The target is HPr, a small phosphocarrier protein of the bacterial sugar phosphotransferase system. Its site is a largely helical surface, with a hydrophobic patch bordered by polar and charged residues.

Target sequence: MSRAERRVTVASPVGLHARPAARFVTAASEFDGEVRIARPSGASVPATSMLAVLALGVRCGEEIVITAEGEGAEELLDRLAEIAATP

Starting minibinder, 91 residues: SLRMAPIRGGNFAIEVGNYVIQYEKARNVYEVFDEKGHSVKEVRFPRPKTPLEAGKNAYKIMEELGVAPVSLKEFEKRMKKVAKEMKELDQ

The two are predicted to dock like this:
């Protein structure tokens, strides 16, 4: 019963779209638990929904908030943060 | 079902059946992802002159995948709304 939250600045030069978004959604989808993502002042959406993640329109240098509930939540957040930072 | 989203930069995405189709204007490519985010193929057409034309190309992909859930006429109606939202995002 773990819950974690991470505020991450997207450092991928292309932002959170296309392949980085797909990698993000893949990692979130493999997690046994709930994962949500939001812009800092926006409503959260499921991080397992490719459409929802793409629709956030997050660009390089913008911040996101990721929440995860489940066993291994902190490890998942480490992985998702790494994806957001990778070109 | 059929859900669509405008994305900044003249881009958009369509969730249809178990797929997501994303148009990336800069590369002029439609990428098809499965429900877990794995890329299953890239499709290219001559560069569209309008967002509506780009949407019609995406509809052809939906037909090729066997997942088109509405007629082209109904899709175009919805795509016109998305095109307006895309323009607003790029203000």
């Amino acid at each position: 019963m773990s819950r974690a939250e991470r505020r991450v600045t997207v450092a991928s030069p292309v932002g959170l779209h296309a392949r980085p978004a797909a990698r993000f959604v893949t990692a979130a989808s493999e997690f046994d638990g709930e994962v949500r993502i939001a812009r800092p002042s926006g409503a959260s959406v499921p991080a397992t929904s490719m459409l929802a993640v793409l629709a956030l329109g997050v660009r390089c240098g913008e911040e996101i908030v990721i929440t995860a509930e489940g066993e291994g939540a902190e490890e998942l957040l480490d992985r998702l943060a790494e994806i957001a930072a990778t070109p | 079902s059929l859900r669509m989203a405008p994305i900044r930069g003249g881009n958009f995405a369509i969730e249809v059946g178990n797929y997501v189709i994303q148009y990336e204007k800069a590369r002029n490519v439609y990428e098809v992802f499965d429900e877990k985010g794995h890329s299953v193929k890239e499709v290219r057409f001559p560069r569209p002159k309008t967002p509506l034309e780009a949407g019609k190309n995406a509809y052809k992909i939906m037909e090729e995948l066997g997942v088109a859930p509405v007629s082209l006429k109904e899709f175009e109606k919805r795509m016109k709304k998305v095109a307006k939202e895309m323009k607003e995002l790029d203000q």

All structures and binding effects described here are computed predictions, not experimental observations.

The binder's strands initially cover target Met50, Leu51 and Leu54, while its loop residue Arg8 forms a salt bridge with target Glu62. Each mutant is made from, and compared with, the best binder so far, termed the parent.

For Ile7Val, the predicted effect on binding is neutral, and the parent is retained. Strand residue Ile7 rests against target Leu54, which valine, one carbon shorter, only grazes. That extra packing appears to contribute little.

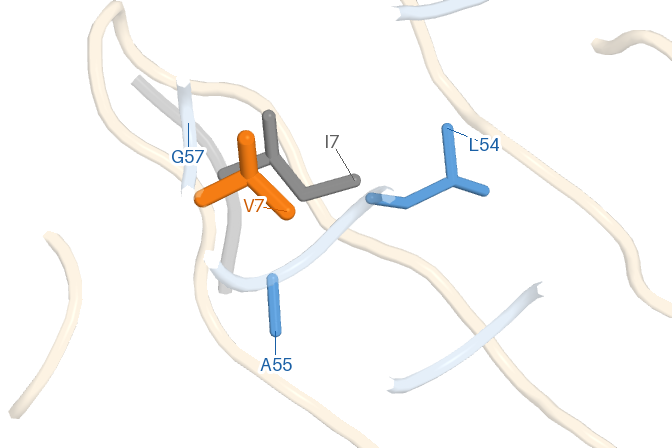
Ile7Val beside target Leu54, Ala55 and Gly57, with the old side chain gray, the new one orange and target residues blue. Each close-up shows one of several predicted models, with close polar atoms joined by dashes; a bond that most other predictions lack is treated as absent in the text.

In the Glu35Leu mutant, predicted recognition of HPr improves, making this the parent. The loop glutamate has no stable contact, whereas leucine lightly brushes target Val25 and Thr48. An uncharged side chain may suit this edge, although such marginal contacts explain little.

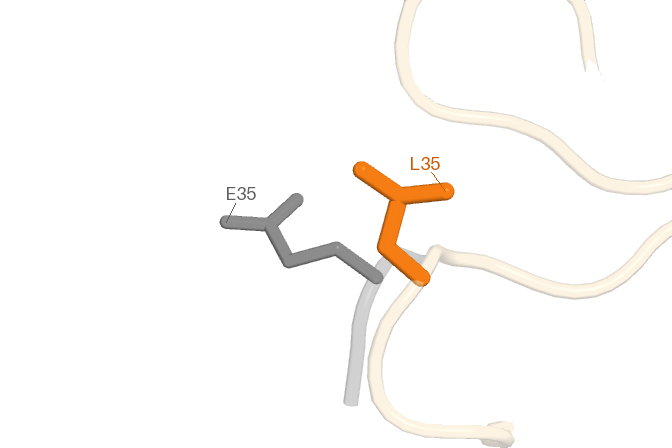
Glu35Leu, with no target residue near enough to be drawn.

Carrying Arg8Lys/Ala13Met/Ile14Val, the binder is expected to attach far less firmly. In the parent, Arg8 pairs with target Glu62 and hydrogen-bonds to the Gly57 backbone, while strand residues Ala13 and Ile14 skim the hydrophobic patch. The mutant cannot be placed reliably on HPr. Lysine may miss arginine's bonding geometry, or methionine may crowd the interface.

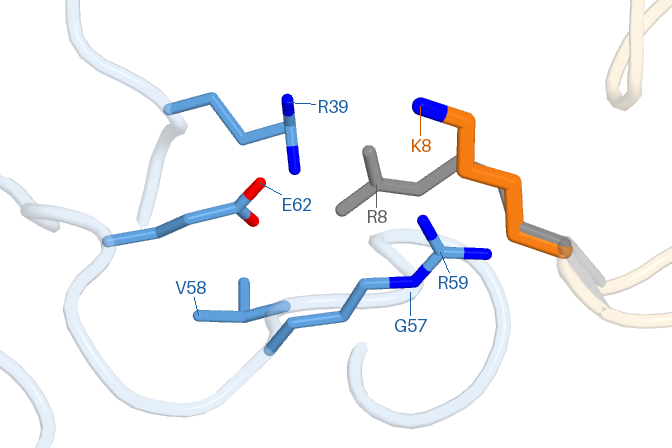
Arg8Lys overlaid on the parent's pose, near target Arg39, Gly57, Arg59 and Glu62.

The Arg3Lys/Ile7Met/Gly37Arg substitutions decrease predicted affinity. Lys3 loosens the first strand's packing against target Leu51, Met7 preserves contact with target Leu54, and loop residue Arg37 finds no steady partner. Binder Lys36 also loses its backbone hydrogen bond to target Thr26, and new packing elsewhere apparently fails to compensate.

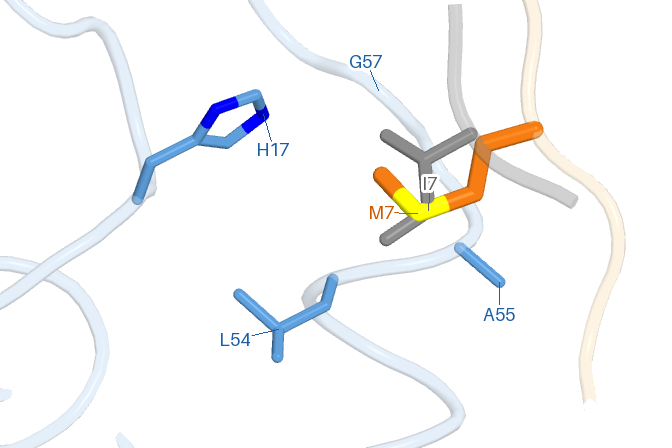
Ile7Met with target His17, Leu54, Ala55 and Gly57.

For Arg3Leu/Gln22His/Val40Leu, the binding prediction is favorable, and all three are carried forward. Gln22, on the third strand, contacts target Leu54; histidine lies against both Leu54 and Ala18. Binder position 3 still meets target Leu51, and position 40 has no stable contact either way. The ring's broader packing is a plausible cause, but is not isolated.

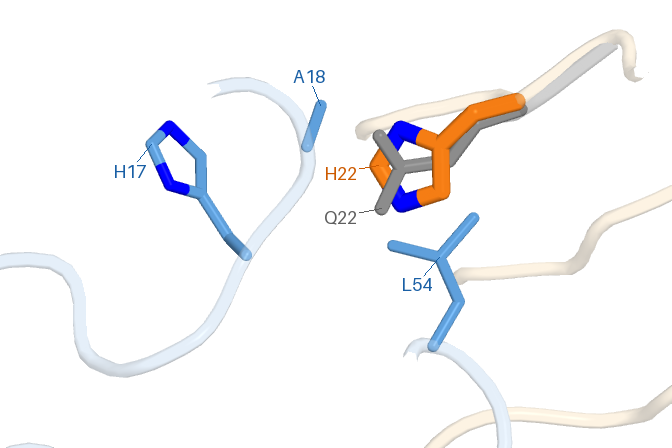
Gln22His with target His17, Ala18 and Leu54.

In the Ile7Trp/Leu35Gln/Lys36Leu mutant, modelled recognition is much poorer than in the parent. Tryptophan retains target Leu54, reaches Gly57 and hydrogen-bonds to His17, while the binder's loop at positions 35 and 36 stays bonded to target Thr26. However, binder Arg8 loses its salt bridge, suggesting that the bulky indole disturbs its neighbor.

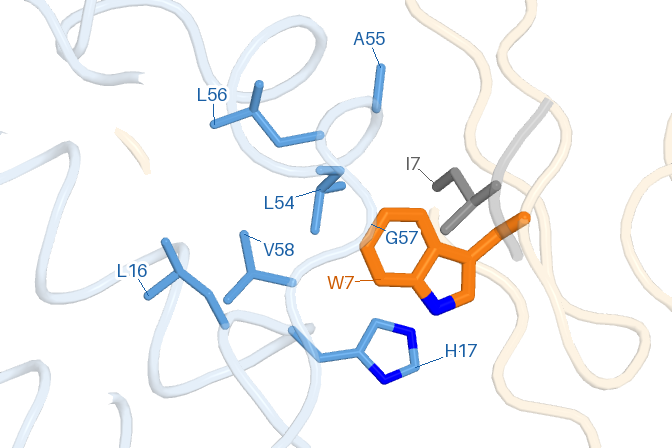
Ile7Trp amid target residues including His17, Leu54 and Gly57.

With Val20Met, the binder is predicted to hold HPr less firmly. Both side chains reach target Met50 from the third strand, but in the mutant binder His22 leaves target Leu54 and binder Arg8 no longer pairs with target Glu62. The longer side chain may shift the sheet.

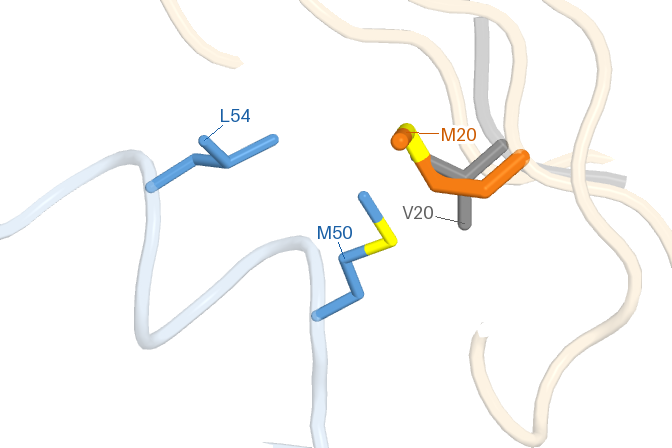
Val20Met with target Met50 and Leu54.

The Glu24Gln substitution leaves computed affinity essentially unaltered and is not kept. This strand position trades packing against target His17 for a glancing contact with Ala18, which binder His22 ceases to cover. The negative charge seems dispensable in this parent.

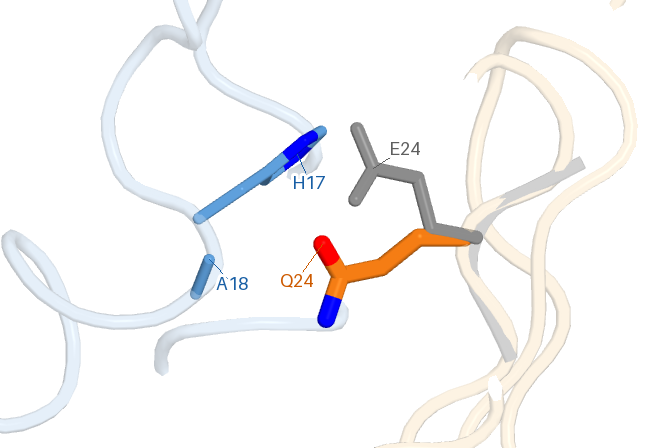
Glu24Gln with target His17 and Ala18.

For Leu3Arg/His22Leu/Ser39Phe, the predicted verdict on binding is favorable, and the mutant becomes the parent. Leu22 adds target His17 to the Ala18 and Leu54 contacts. Loop residue Phe39 lies against target Arg19, where serine had no stable partner, while the restored Arg3 only grazes target Leu51. Aromatic rings associate well with arginine, so either new contact could account for the gain.

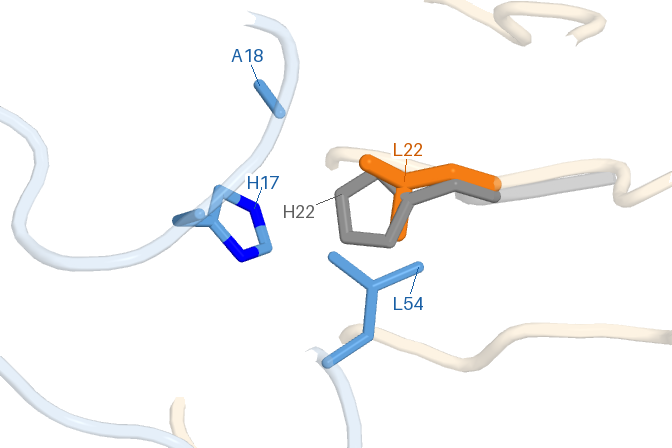
His22Leu with target His17, Ala18 and Leu54.

In the Glu31Tyr/Phe33Trp/Phe39Asp mutant, recognition is predicted to be far poorer. Target Arg19 loses both its salt bridge to binder Glu31 and its packing with Phe39, and Asp39 replaces neither. On the fourth strand, Tyr31 and Trp33 meet target Ala18, but Phe33's contact with target Met50 disappears. Uncovering Arg19 and Met50 probably contributes, as may the loss of a backbone hydrogen bond from binder Lys36.

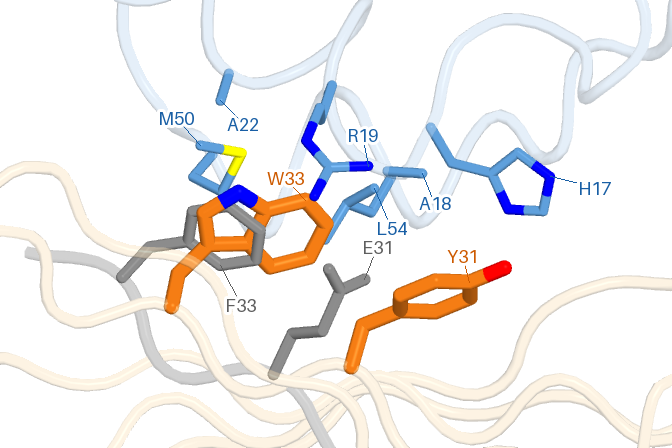
Phe33Trp and Glu31Tyr near target Ala18, Arg19, Ala22 and Met50.

Bearing Ile14Val/Leu22Phe/His38Gln, the binder is expected to attach less firmly. Phe22 meets the same target residues as leucine, and Val14 and Gln38 remain peripheral, near target Leu51 and Thr26 respectively. The contacts do not explain the decline.

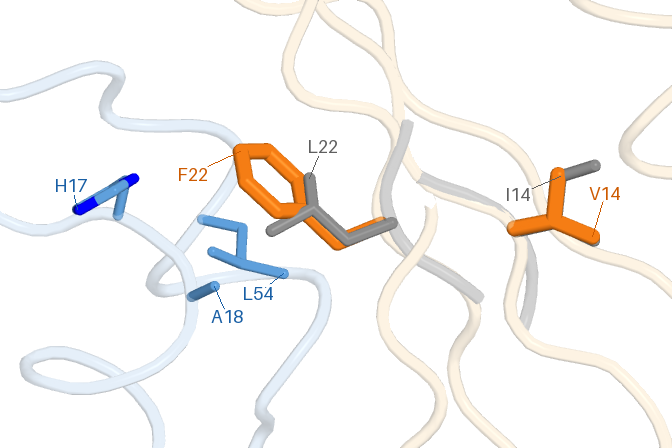
Leu22Phe and Ile14Val with target His17, Ala18 and Leu54.

The Leu22Glu substitution has little effect on predicted affinity, so the parent stands. Glutamate keeps leucine's packing against target His17 and Leu54 and forms hydrogen bonds to His17 and the Ala18 backbone. These bonds, with added packing elsewhere, may offset the cost of partly burying a charge.

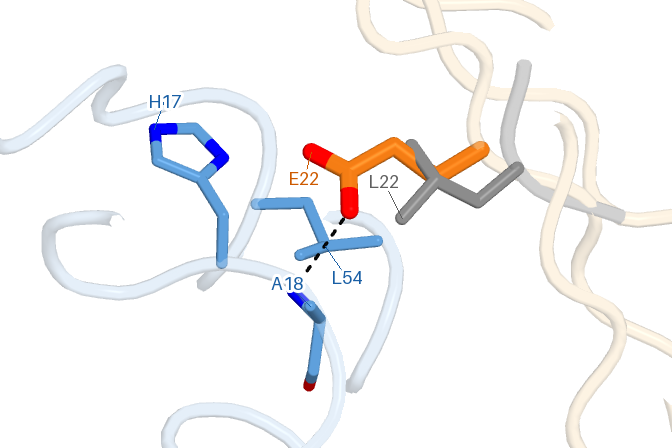
Leu22Glu with target His17, Ala18 and Leu54.

For Arg8Gln/Glu15Tyr/Glu31Phe, the binding prediction is strongly unfavorable. In the parent, Arg8 and Glu31 form salt bridges with target Glu62 and Arg19 respectively, and strand residue Glu15 leans on target Leu51. No dependable bound arrangement emerges for the mutant. Removing both charge pairs is a likely cause, though tyrosine's bulk may also matter.

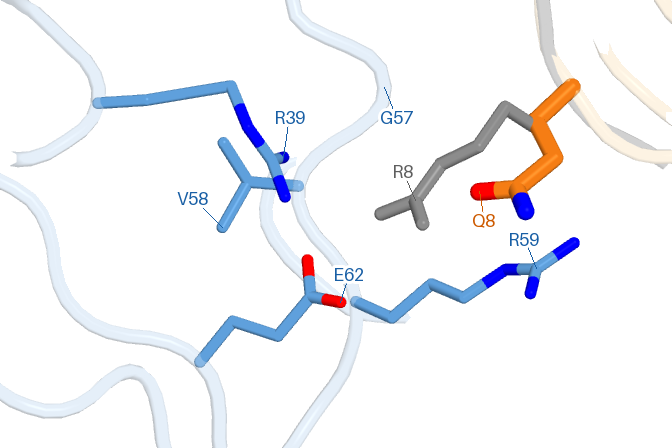
Arg8Gln overlaid on the parent's pose, near target Arg39, Gly57, Arg59 and Glu62.

In the Ile7Met/Glu24Ser/Gly37Arg mutant, computed recognition falls far below the parent's. Met7 reaches target His17 as well as Leu54, but Ser24 gives up its own His17 contact, and Arg37 loses glycine's light contacts around target Thr26. Binder Arg8 also parts from target Arg59 and Glu62. Both mutants containing Ile7Met/Gly37Arg fare poorly, although neither substitution is tested alone.

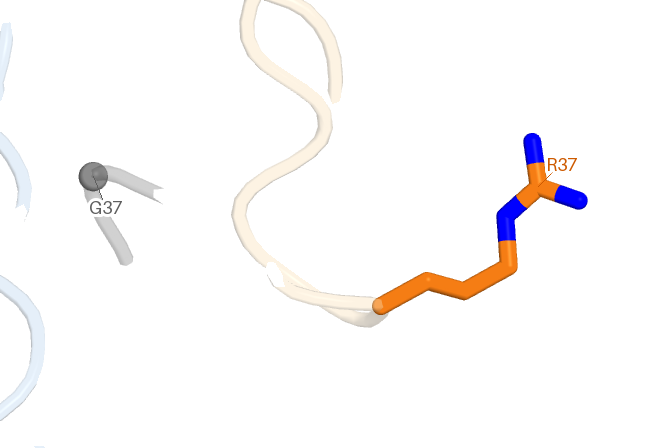
Gly37Arg, with the parent overlaid on the mutant's pose and no target residue near enough to be drawn.

Carrying Asn11Gly, the binder is predicted to grip less firmly. Asn11, on the second strand, sits against target His17. Glycine removes that contact, and the salt bridge from binder Arg8 is also lost, perhaps because a more flexible backbone supports the adjoining loop less well.

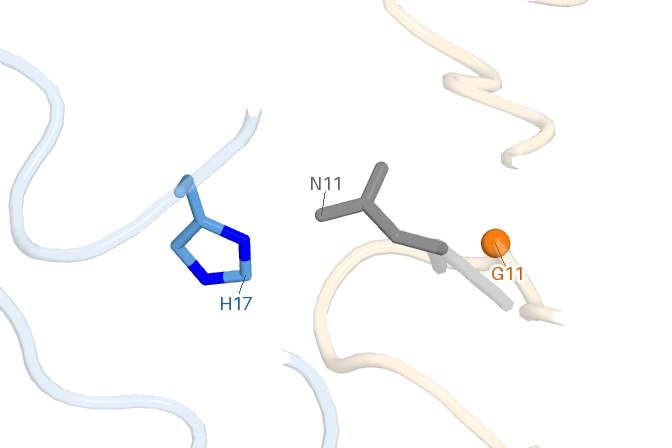
Asn11Gly with target His17.

The Ala5Trp/Val20Ser/Glu42Phe substitutions sharply decrease predicted affinity. In the parent, these strand residues respectively contact target Leu51, contact Met50 and form a salt bridge with Arg19. The mutant's position on HPr is too uncertain to assign contacts. Crowding by tryptophan, lost hydrophobic cover and the missing charge could each contribute.

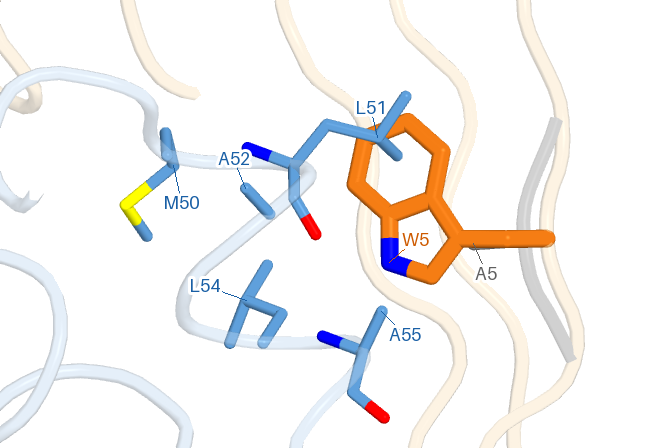
Ala5Trp overlaid on the parent's pose, near target Met50, Leu51 and Leu54.

The best design overall carries Gln22Leu/Glu35Leu/Ser39Phe/Val40Leu relative to the starting binder and is predicted to bind far better than it, with a confidently modelled interface.

Final sequence: SLRMAPIRGGNFAIEVGNYVILYEKARNVYEVFDLKGHFLKEVRFPRPKTPLEAGKNAYKIMEELGVAPVSLKEFEKRMKKVAKEMKELDQ

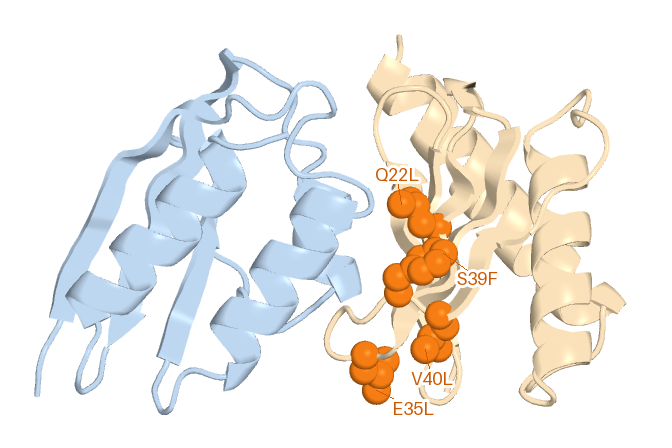
The final complex, with HPr pale blue, the binder pale orange and side chains that differ from the start as orange spheres.

The predictions favor a sheet that covers target Met50, Leu51 and Leu54 with closely fitting, mostly nonpolar side chains, supplied by binder Ala5, Ile7, Val20, Leu22 and Phe33, alongside Glu15. Valine serves as well as isoleucine at position 7 and better than methionine at position 20. Position 22 accepts leucine or a hydrogen-bonding glutamate, both of which engage target His17, Ala18 and Leu54.

Around this core, the favored design pairs binder Arg8 with target Glu62, and surrounds target Arg19 with the binder's acidic Glu31 and Glu42 and aromatic Phe39. It also keeps binder Asn11 against target His17, the binder's Lys36 backbone bonded to target Thr26, and leucine rather than glutamate at position 35.

The predictions disfavor glycine at position 11, and every mutant that replaces Arg8 or breaks its salt bridge fares worse. Tryptophan at positions 5, 7 or 33, arginine at position 37 and removal of the partners of target Arg19 also appear best avoided, although that evidence comes only from combined substitutions.